User: The target is a polyketide cyclase from Alphaproteobacteria: MHELSLTRLIDAPREKLFRAWTDPALIPQWFCPPPWGVSEAHTDVRTGGSTLIVMRGPEGQEFPNRGVYLEVIPNEKIVFTDAYTEAWVPSEKPFMTGILTFEEEEGKTRYTAIVRHWTAEDLAQHEAMGFEQGWGIATDQLEALVKRI

The starting antibody Fv, numbered sequentially along each chain: VH: DVQLQESGPSLVKPSQTLSLTCSVTGDSSKLFYWSWIRKFPGNRLEYMGFVDIFGSTAYNPSLKSRISITRDTSKNQYYLDLNSVTTEDTATYYCANYLSEYWGQGTLVTVSA VL: DIVLTQSPATLSVTPGNSVSLSCRASQSIGDKLHWYQQKSHESPRLLIKYVDQRMSGIPSRFSGSGSGTDFTLSINSVETEDFGMYFCQQTDDGHITFGGGTKLEIK

Backbone model:
Amino acid sequence: MHELSLTRLIDAPREKLFRAWTDPALIPQWFCPPPWGVSEAHTDVRTGGSTLIVMRGPEGQEFPNRGVYLEVIPNEKIVFTDAYTEAWVPSEKPFMTGILTFEEEEGKTRYTAIVRHWTAEDLAQHEAMGFEQGWGIATDQLEALVKRI
Amino acid sequence: DVQLQESGPSLVKPSQTLSLTCSVTGDSSKLFYWSWIRKFPGNRLEYMGFVDIFGSTAYNPSLKSRISITRDTSKNQYYLDLNSVTTEDTATYYCANYLSEYWGQGTLVTVSA
Amino acid sequence: DIVLTQSPATLSVTPGNSVSLSCRASQSIGDKLHWYQQKSHESPRLLIKYVDQRMSGIPSRFSGSGSGTDFTLSINSVETEDFGMYFCQQTDDGHITFGGGTKLEIK
Repeated sequence: MHELSLTRLIDAPREKLFRAWTDPALIPQWFCPPPWGVSEAHTDVRTGGSTLIVMRGPEGQEFPNRGVYLEVIPNEKIVFTDAYTEAWVPSEKPFMTGILTFEEEEGKTRYTAIVRHWTAEDLAQHEAMGFEQGWGIATDQLEALVKRI
Repeated sequence: DVQLQESGPSLVKPSQTLSLTCSVTGDSSKLFYWSWIRKFPGNRLEYMGFVDIFGSTAYNPSLKSRISITRDTSKNQYYLDLNSVTTEDTATYYCANYLSEYWGQGTLVTVSA
Repeated sequence: DIVLTQSPATLSVTPGNSVSLSCRASQSIGDKLHWYQQKSHESPRLLIKYVDQRMSGIPSRFSGSGSGTDFTLSINSVETEDFGMYFCQQTDDGHITFGGGTKLEIK
């Protein structure tokens, strides 16, 4: 399996974590490590609904993350892939499928994020981009956000 | 784990460029940012700036006209260049990651005629 | 620039007693406030990130609180190994600054 994963026990209700991943007003507050930001967010949170998060760099670079939800279980699970766009149109170059779970654990949330890739090359490219620390920083920002909303 | 080690001159003359190297050993895939921080006599810390894995930088505005932070991914090294130094730039210089979870041991640089 | 003002500048305490260290920001920084410890002849060490997220390996006697402009680092039952300098740091909007520090010393 060509995957990367992160798990963290977060002292907040899973409803707040699910909201932070699904509310386009909240996504810009946590999703990108500095100096990167989110210039556009759209989430149609249902199976087959489209999602778009546009990352913008400090020099005006833009990287759209476009895809569809494969599975949405309110407050429990989100599965997203870039293999399709709206109306199940196949993408030209699928890169990953994300699997997010929010499990209640002794009044806290066990947050797990898994990213699966089609090839070992794509996994290696993702690792070389500093995914572990960048995603860890974003998760720190997520944890701080959900404790105050 | 990740280890960071500063290297470079311990003495620099005023008006010259201070150039330091940070060498990274261990699992460098755990680093997204490479930053420089300095500690002045009197225990004041100053965050100088960082460069990220994509080459994007953020510099302290008070240093922006004379600082450059660059990296060489093939050598697992990143660099500080501070132009036009004065005696006020005398400090212990540290390399670190973004929230400074990992720190080098620090290197004292004295700026003196 | 966002100025962080730490008080007191020096805090003398007998081991076993509890202390609170203050950090005040010149403008709201939300939750982007972090705490560092530096002992003599050592590199600084990150204790707490984002107000209250204790780093791995940091004893539970260290805790953080606050929001906006007013932040506190609390040390319950100070131990002899805790003496040294404490700095706050903010990372709001990408311009990063440190406070002037509080020296924690034995009474």

Model: All structures and outcomes here are model predictions, untested by experiment.

User: The first step is heavy D27Y/I53T with light G94N. Of these, only heavy Ile53 has a steady contact, against target Met129. What happens?

Model: The variant is superior by the score and becomes the template. Heavy Thr53 still rests on Met129 and adds a hydrogen bond to its backbone, light Asn94 reaches target Pro35, and heavy Tyr27 makes no lasting contact. Either new interaction could explain the gain.

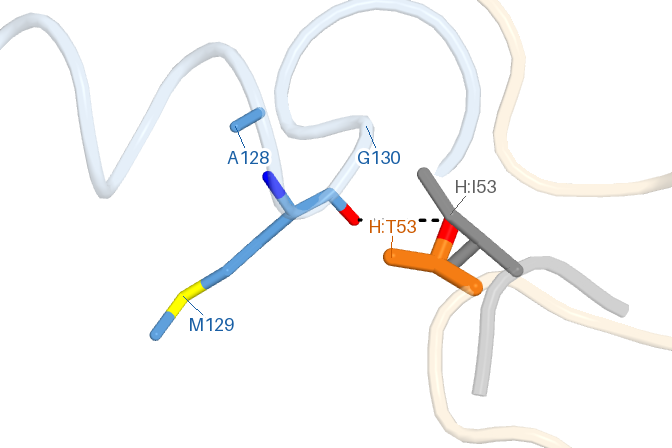
Heavy I53T beside target Met129, with the old side chain gray, the new one orange and the target blue. Here and below, any dashes link polar atoms that lie close in one sampled model; the description keeps to bonds found in a majority of the models.

User: Next is heavy S29L with light K49R/Y50T. Heavy Ser29 grazes target Glu127 and Gly130, light Lys49 forms a salt bridge with Asp140 near Arg8, and light Tyr50 lies against Asp140, Gln141 and Ala144.

Model: By the score this is far inferior, so the template stays. No reliable pose emerges. Threonine may be too small to cover that helix as the ring does, though the other edits could contribute.

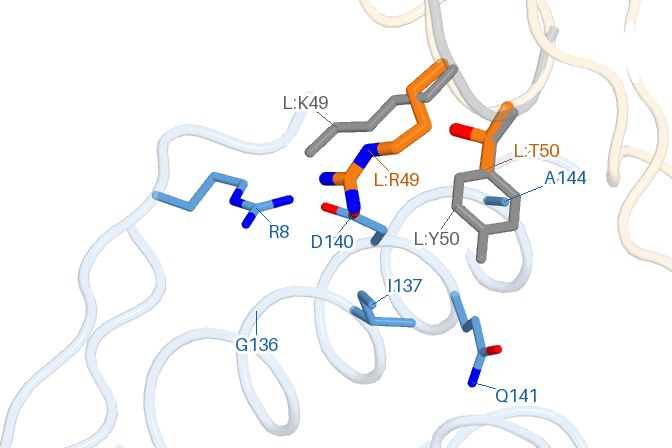
Light K49R/Y50T overlaid on the template's pose, near target Asp140, Gln141 and Ala144.

User: What about heavy S56V with light G30S? Heavy Ser56 touches target Pro58 and hydrogen-bonds to Gln61, while light Gly30 has no regular partner.

Model: This pair is superior by the score and is carried forward. Heavy Val56 gives up the hydrogen bond but nestles against target Pro35, Trp36 and Pro58, a nonpolar patch that probably suits it. Light Ser30 only brushes Arg148.

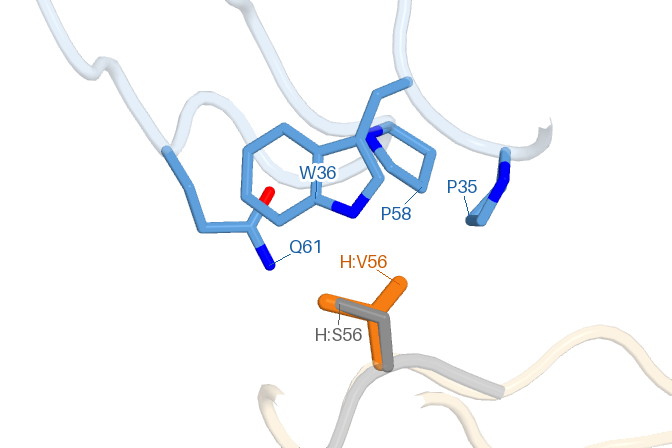
Heavy S56V among target Pro35, Trp36, Pro58 and Gln61.

User: And heavy T53S/F54V? Thr53 holds target Met129 and its backbone, and Phe54 leans on target Trp36.

Model: The result is inferior by the score, and both edits are dropped. Heavy Ser53 loses the hydrogen bond, and heavy Val54 meets Met129 instead of Trp36. The salt bridge from light Asp52 to target Lys147 also goes. The smaller side chains likely fill this surface less well.

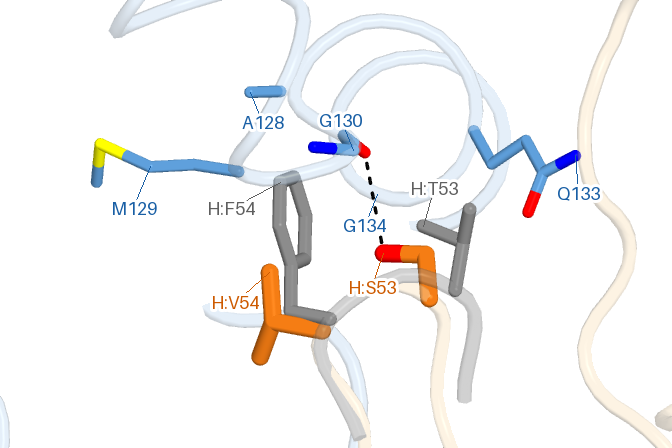
Heavy T53S/F54V near target Met129, Gly130 and Gln133, with the template overlaid on the new pose.

User: Take light D31N/Y50R/N94S. Asp31 touches target Ala144 and pairs with Arg148, Tyr50 covers Asp140 and Gln141, and Asn94 contacts Pro35.

Model: The score rates it far inferior to the template, and the model cannot place it with confidence. Removing an acid and adding an arginine near target Arg148 may be electrostatically unfavorable, but no edit is isolated.

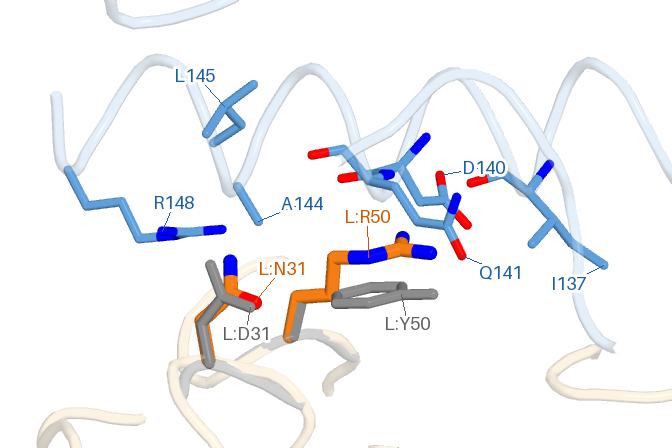
Light Y50R/D31N overlaid on the template's pose, near target Asp140, Gln141 and Arg148.

User: How does heavy S29R/F32R fare? Ser29 skims target Glu127, Ala128 and Gly130. Phe32 sits against Pro33, Gly130, Gln133 and Gly134, with a backbone hydrogen bond to Gln133.

Model: It proves superior by the score, giving a new template. Heavy Arg29 forms a salt bridge with target Glu127, while heavy Arg32 keeps the ring's contacts except Pro33. The new charge pair is a plausible cause, though the edits come together and neighboring contacts also adjust.

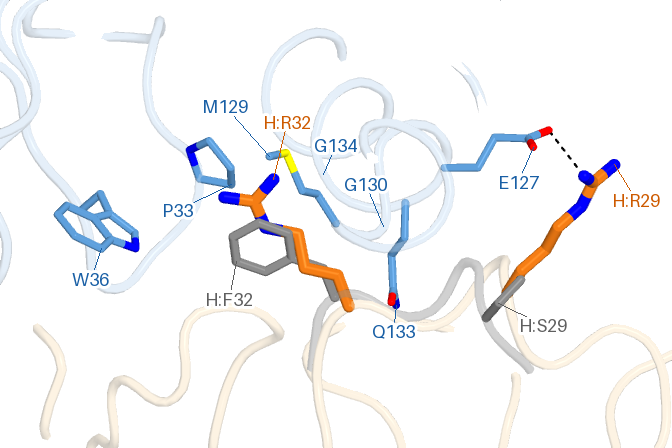
Heavy F32R/S29R near target Glu127, Gly130, Gln133 and Gly134.

User: Now heavy K30I/F50Y/Y98G. Lys30 touches target Glu132, Phe50 lies on Pro34 and Pro35, and Tyr98 on Pro34 and Ile137.

Model: These are far inferior by the score and are discarded. With no dependable pose, I can only suspect the loss of a ring over target Pro34 and of a positive charge beside Glu132.

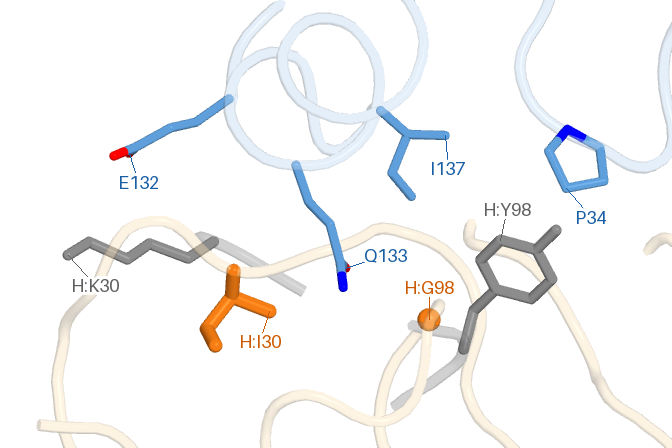
Heavy K30I/Y98G overlaid on the template's pose, near target Pro34, Glu132 and Ile137.

User: What of light D31Q/Y50W? Asp31 bridges to target Arg148 and touches Ala144. Tyr50 spans Asp140, Gln141 and Ala144, hydrogen-bonding to Gln141.

Model: The template holds, as this variant is inferior by the score. Light Gln31 makes only glancing contact. Light Trp50 hydrogen-bonds to Asp140 instead and leaves Ala144. An aromatic ring seems able to fit here, so the missing salt bridge may be part of the cost.

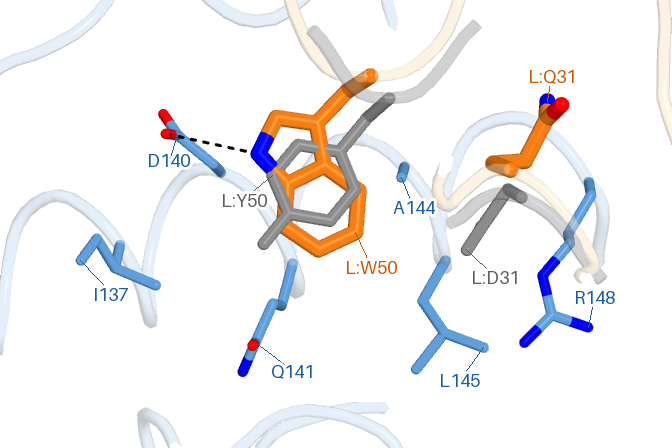
Light Y50W/D31Q near target Asp140, Gln141, Ala144 and Arg148.

User: Then heavy D52P with light D31V? Heavy Asp52 touches target Pro35 and hydrogen-bonds to Trp36, and light Asp31 pairs with Arg148.

Model: Inferior by the score, so neither is kept. Heavy Pro52 cannot make that hydrogen bond, and heavy Thr53 loses its own to target Met129. Light Val31 fits against Ala144, Leu145 and Arg148 but has no charge. Added contacts, including hydrogen bonds to target Gln29, apparently fail to compensate.

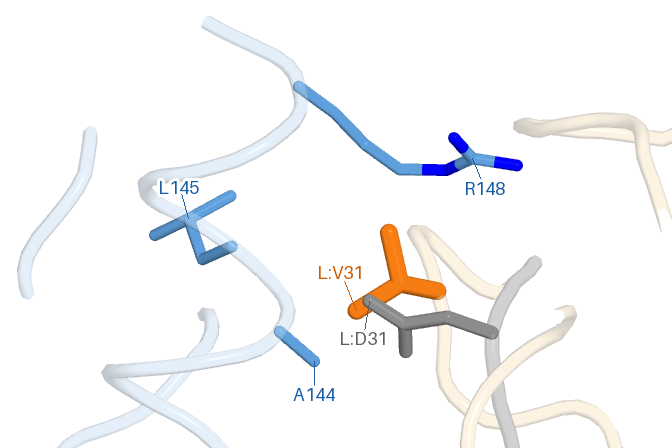
Light D31V beside target Ala144, Leu145 and Arg148.

User: Consider heavy F50R/V56G. Phe50 rests on target Pro34 and Pro35, and Val56 on Pro35, Trp36 and Pro58.

Model: The score puts this far below the template, and the predicted pose is uncertain. Trading a ring for a charge and removing the valine side chain probably strips the nonpolar cover from these prolines.

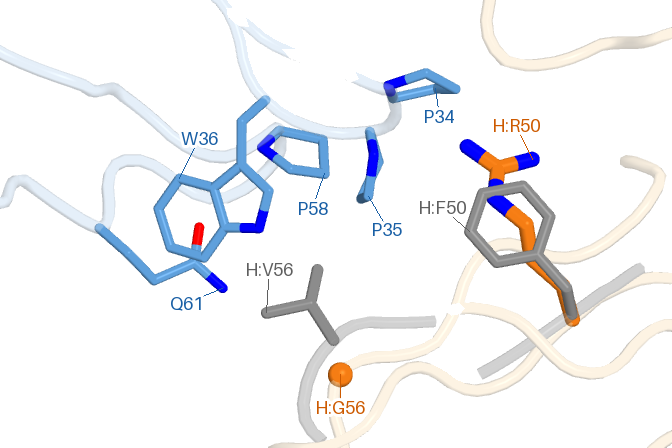
Heavy V56G/F50R overlaid on the template's pose, near target Pro34, Pro35, Trp36 and Pro58.

User: And heavy F50H with light D31I, replacing the ring on target Pro34 and Pro35 and the acid paired with Arg148?

Model: That combination is far inferior by the score and is set aside. Heavy His50 scarcely reaches the prolines, and heavy Tyr33 loses its packing against Pro34. Light Ile31 touches Ala144 and Arg148 without a salt bridge. Histidine may be too small and polar for this loop, although both edits could matter.

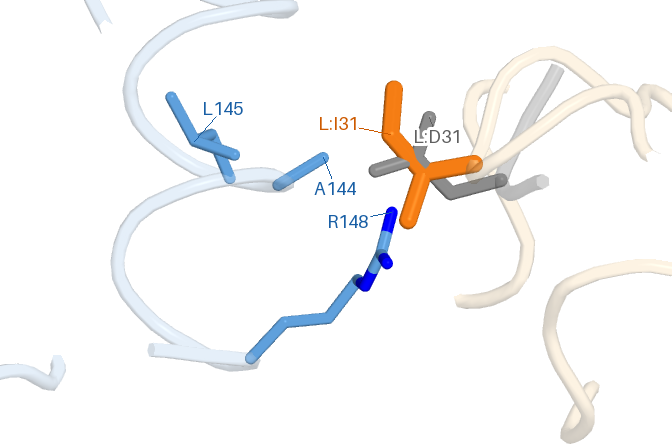
Light D31I beside target Ala144, Leu145 and Arg148.

User: What about heavy K30Y with light Y50K/Q53K? Heavy Lys30 touches target Glu132, and light Tyr50 covers Asp140, Gln141 and Ala144. Light Gln53 contacts Glu143 and hydrogen-bonds to the Asp140 backbone.

Model: Far inferior by the score, it leaves the template unchanged and yields no trustworthy pose. Lysines might seem suited to the target's nearby acids, but every variant lacking a ring at light position 50 has lost its pose, suggesting that shape matters there.

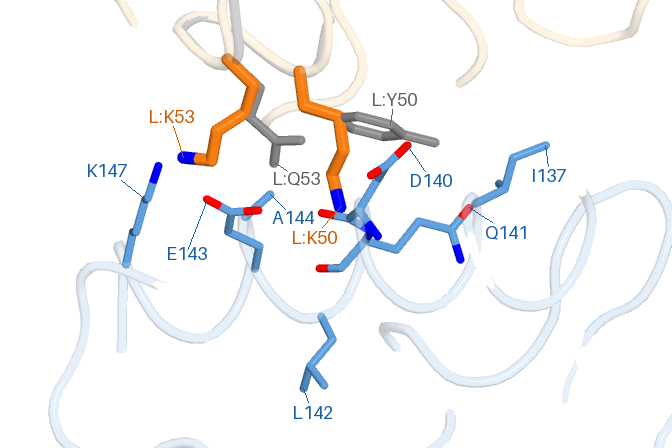
Light Y50K/Q53K overlaid on the template's pose, near target Asp140, Gln141, Glu143 and Ala144.

User: Next comes heavy K30H with light S30R. Heavy Lys30 lies against target Glu132, and light Ser30 just brushes Arg148.

Model: By the score the pair is far inferior, and it is not adopted. Neither new residue holds a contact, and light Asp52 loses its salt bridge to target Lys147. An arginine near Arg148 may be repelled, but the contacts do not fully explain so large a drop.

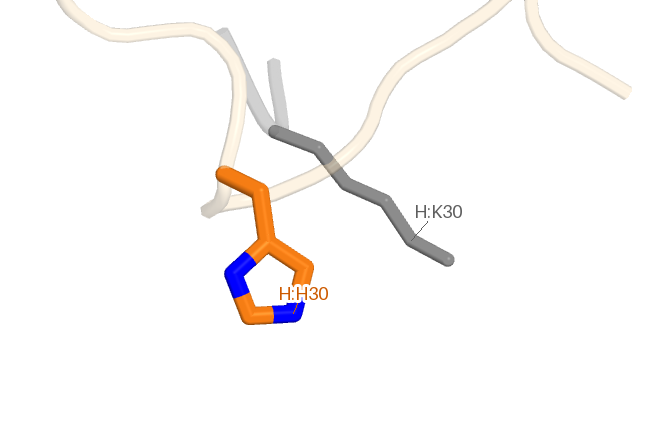
Heavy K30H, with the template overlaid on the new pose and no target residue close enough to draw.

User: How about heavy Y33T with light D31G? Heavy Tyr33 touches target Pro34, Gln133 and Ile137 and hydrogen-bonds to the Pro34 backbone. Light Asp31 pairs with Arg148.

Model: The template remains, since this is far inferior by the score. Heavy Thr33 has no steady partner, light Gly31 hardly meets Arg148, and heavy Arg32 slips off target Gly130 and Gly134. Shortening both side chains likely removes an anchor from each chain.

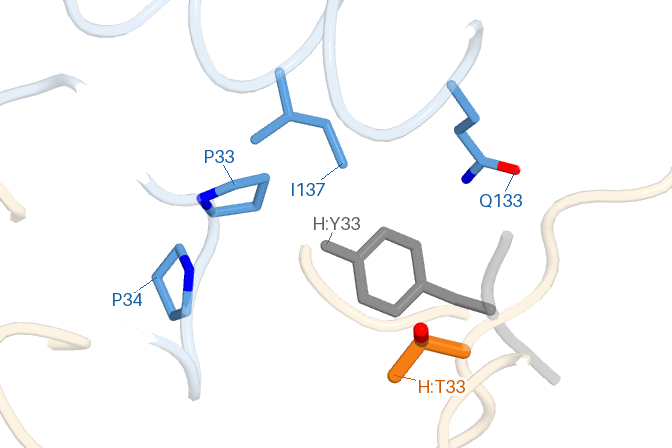
Heavy Y33T near target Pro33, Pro34, Gln133 and Ile137.

User: And heavy L31H/D52L? Leu31 grazes target Gly130 and Gln133, while Asp52 touches Pro35 and hydrogen-bonds to Trp36.

Model: It comes out far inferior by the score and is dropped. The pose shifts, neither new residue keeps a contact, and heavy Thr53 and Val56 lose interactions too. Like proline earlier, leucine has no side-chain acceptor for target Trp36, which may contribute.

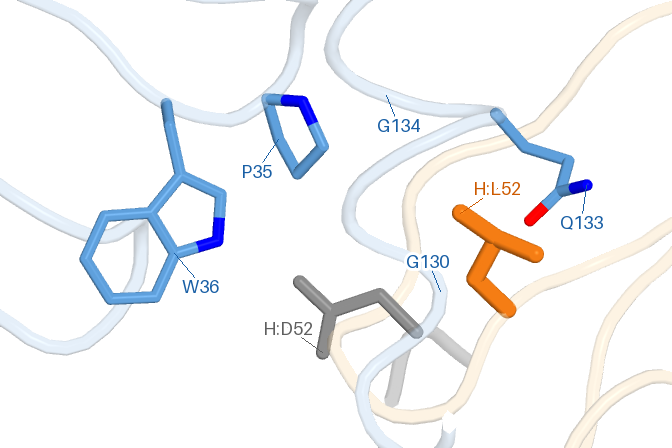
Heavy D52L near target Pro35, Trp36 and Gln133.

User: Which design is best overall?

Model: The template from the sixth step, carrying heavy D27Y/S29R/F32R/I53T/S56V and light G30S/G94N. It is far superior to the start by the score, with a confidently predicted interface.

Its sequence: VH: DVQLQESGPSLVKPSQTLSLTCSVTGYSRKLRYWSWIRKFPGNRLEYMGFVDTFGVTAYNPSLKSRISITRDTSKNQYYLDLNSVTTEDTATYYCANYLSEYWGQGTLVTVSA VL: DIVLTQSPATLSVTPGNSVSLSCRASQSISDKLHWYQQKSHESPRLLIKYVDQRMSGIPSRFSGSGSGTDFTLSINSVETEDFGMYFCQQTDDNHITFGGGTKLEIK

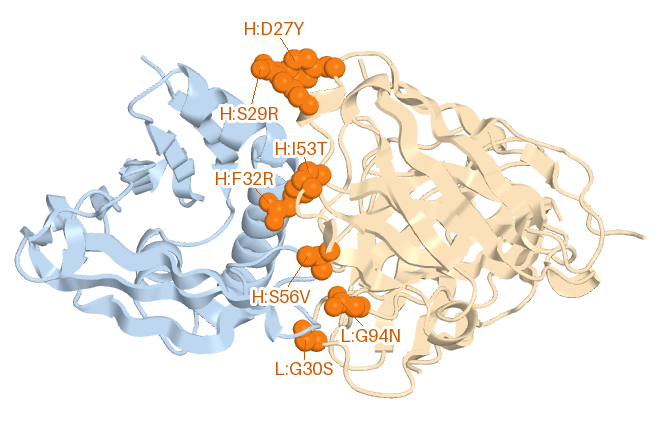
The final complex, with the target pale blue, the binder pale orange and side chains that differ from the start as orange spheres.

User: What does this target want from a binder?

Model: The predictions favor aromatic and nonpolar cover for the target's Pro34, Pro35, Trp36 and Pro58, supplied by heavy Tyr33, Phe50, Phe54, Val56 and Tyr98. Beside these, they favor hydrogen bonds from heavy Asp52 to Trp36 and heavy Thr53 to the Met129 backbone.

Along the target's helical surface, they favor matched charges: heavy Arg29 at Glu127, heavy Lys30 near Glu132, light Lys49 at Asp140, light Asp52 at Lys147 and light Asp31 at Arg148. Light Tyr50 supplies a ring over Asp140, Gln141 and Ala144.

They argue against shrinking those rings or replacing them with charges, neutralizing light Asp31 or heavy Asp52, and adding positive charge near target Arg148. Because every step combines edits, each single-position preference remains an inference.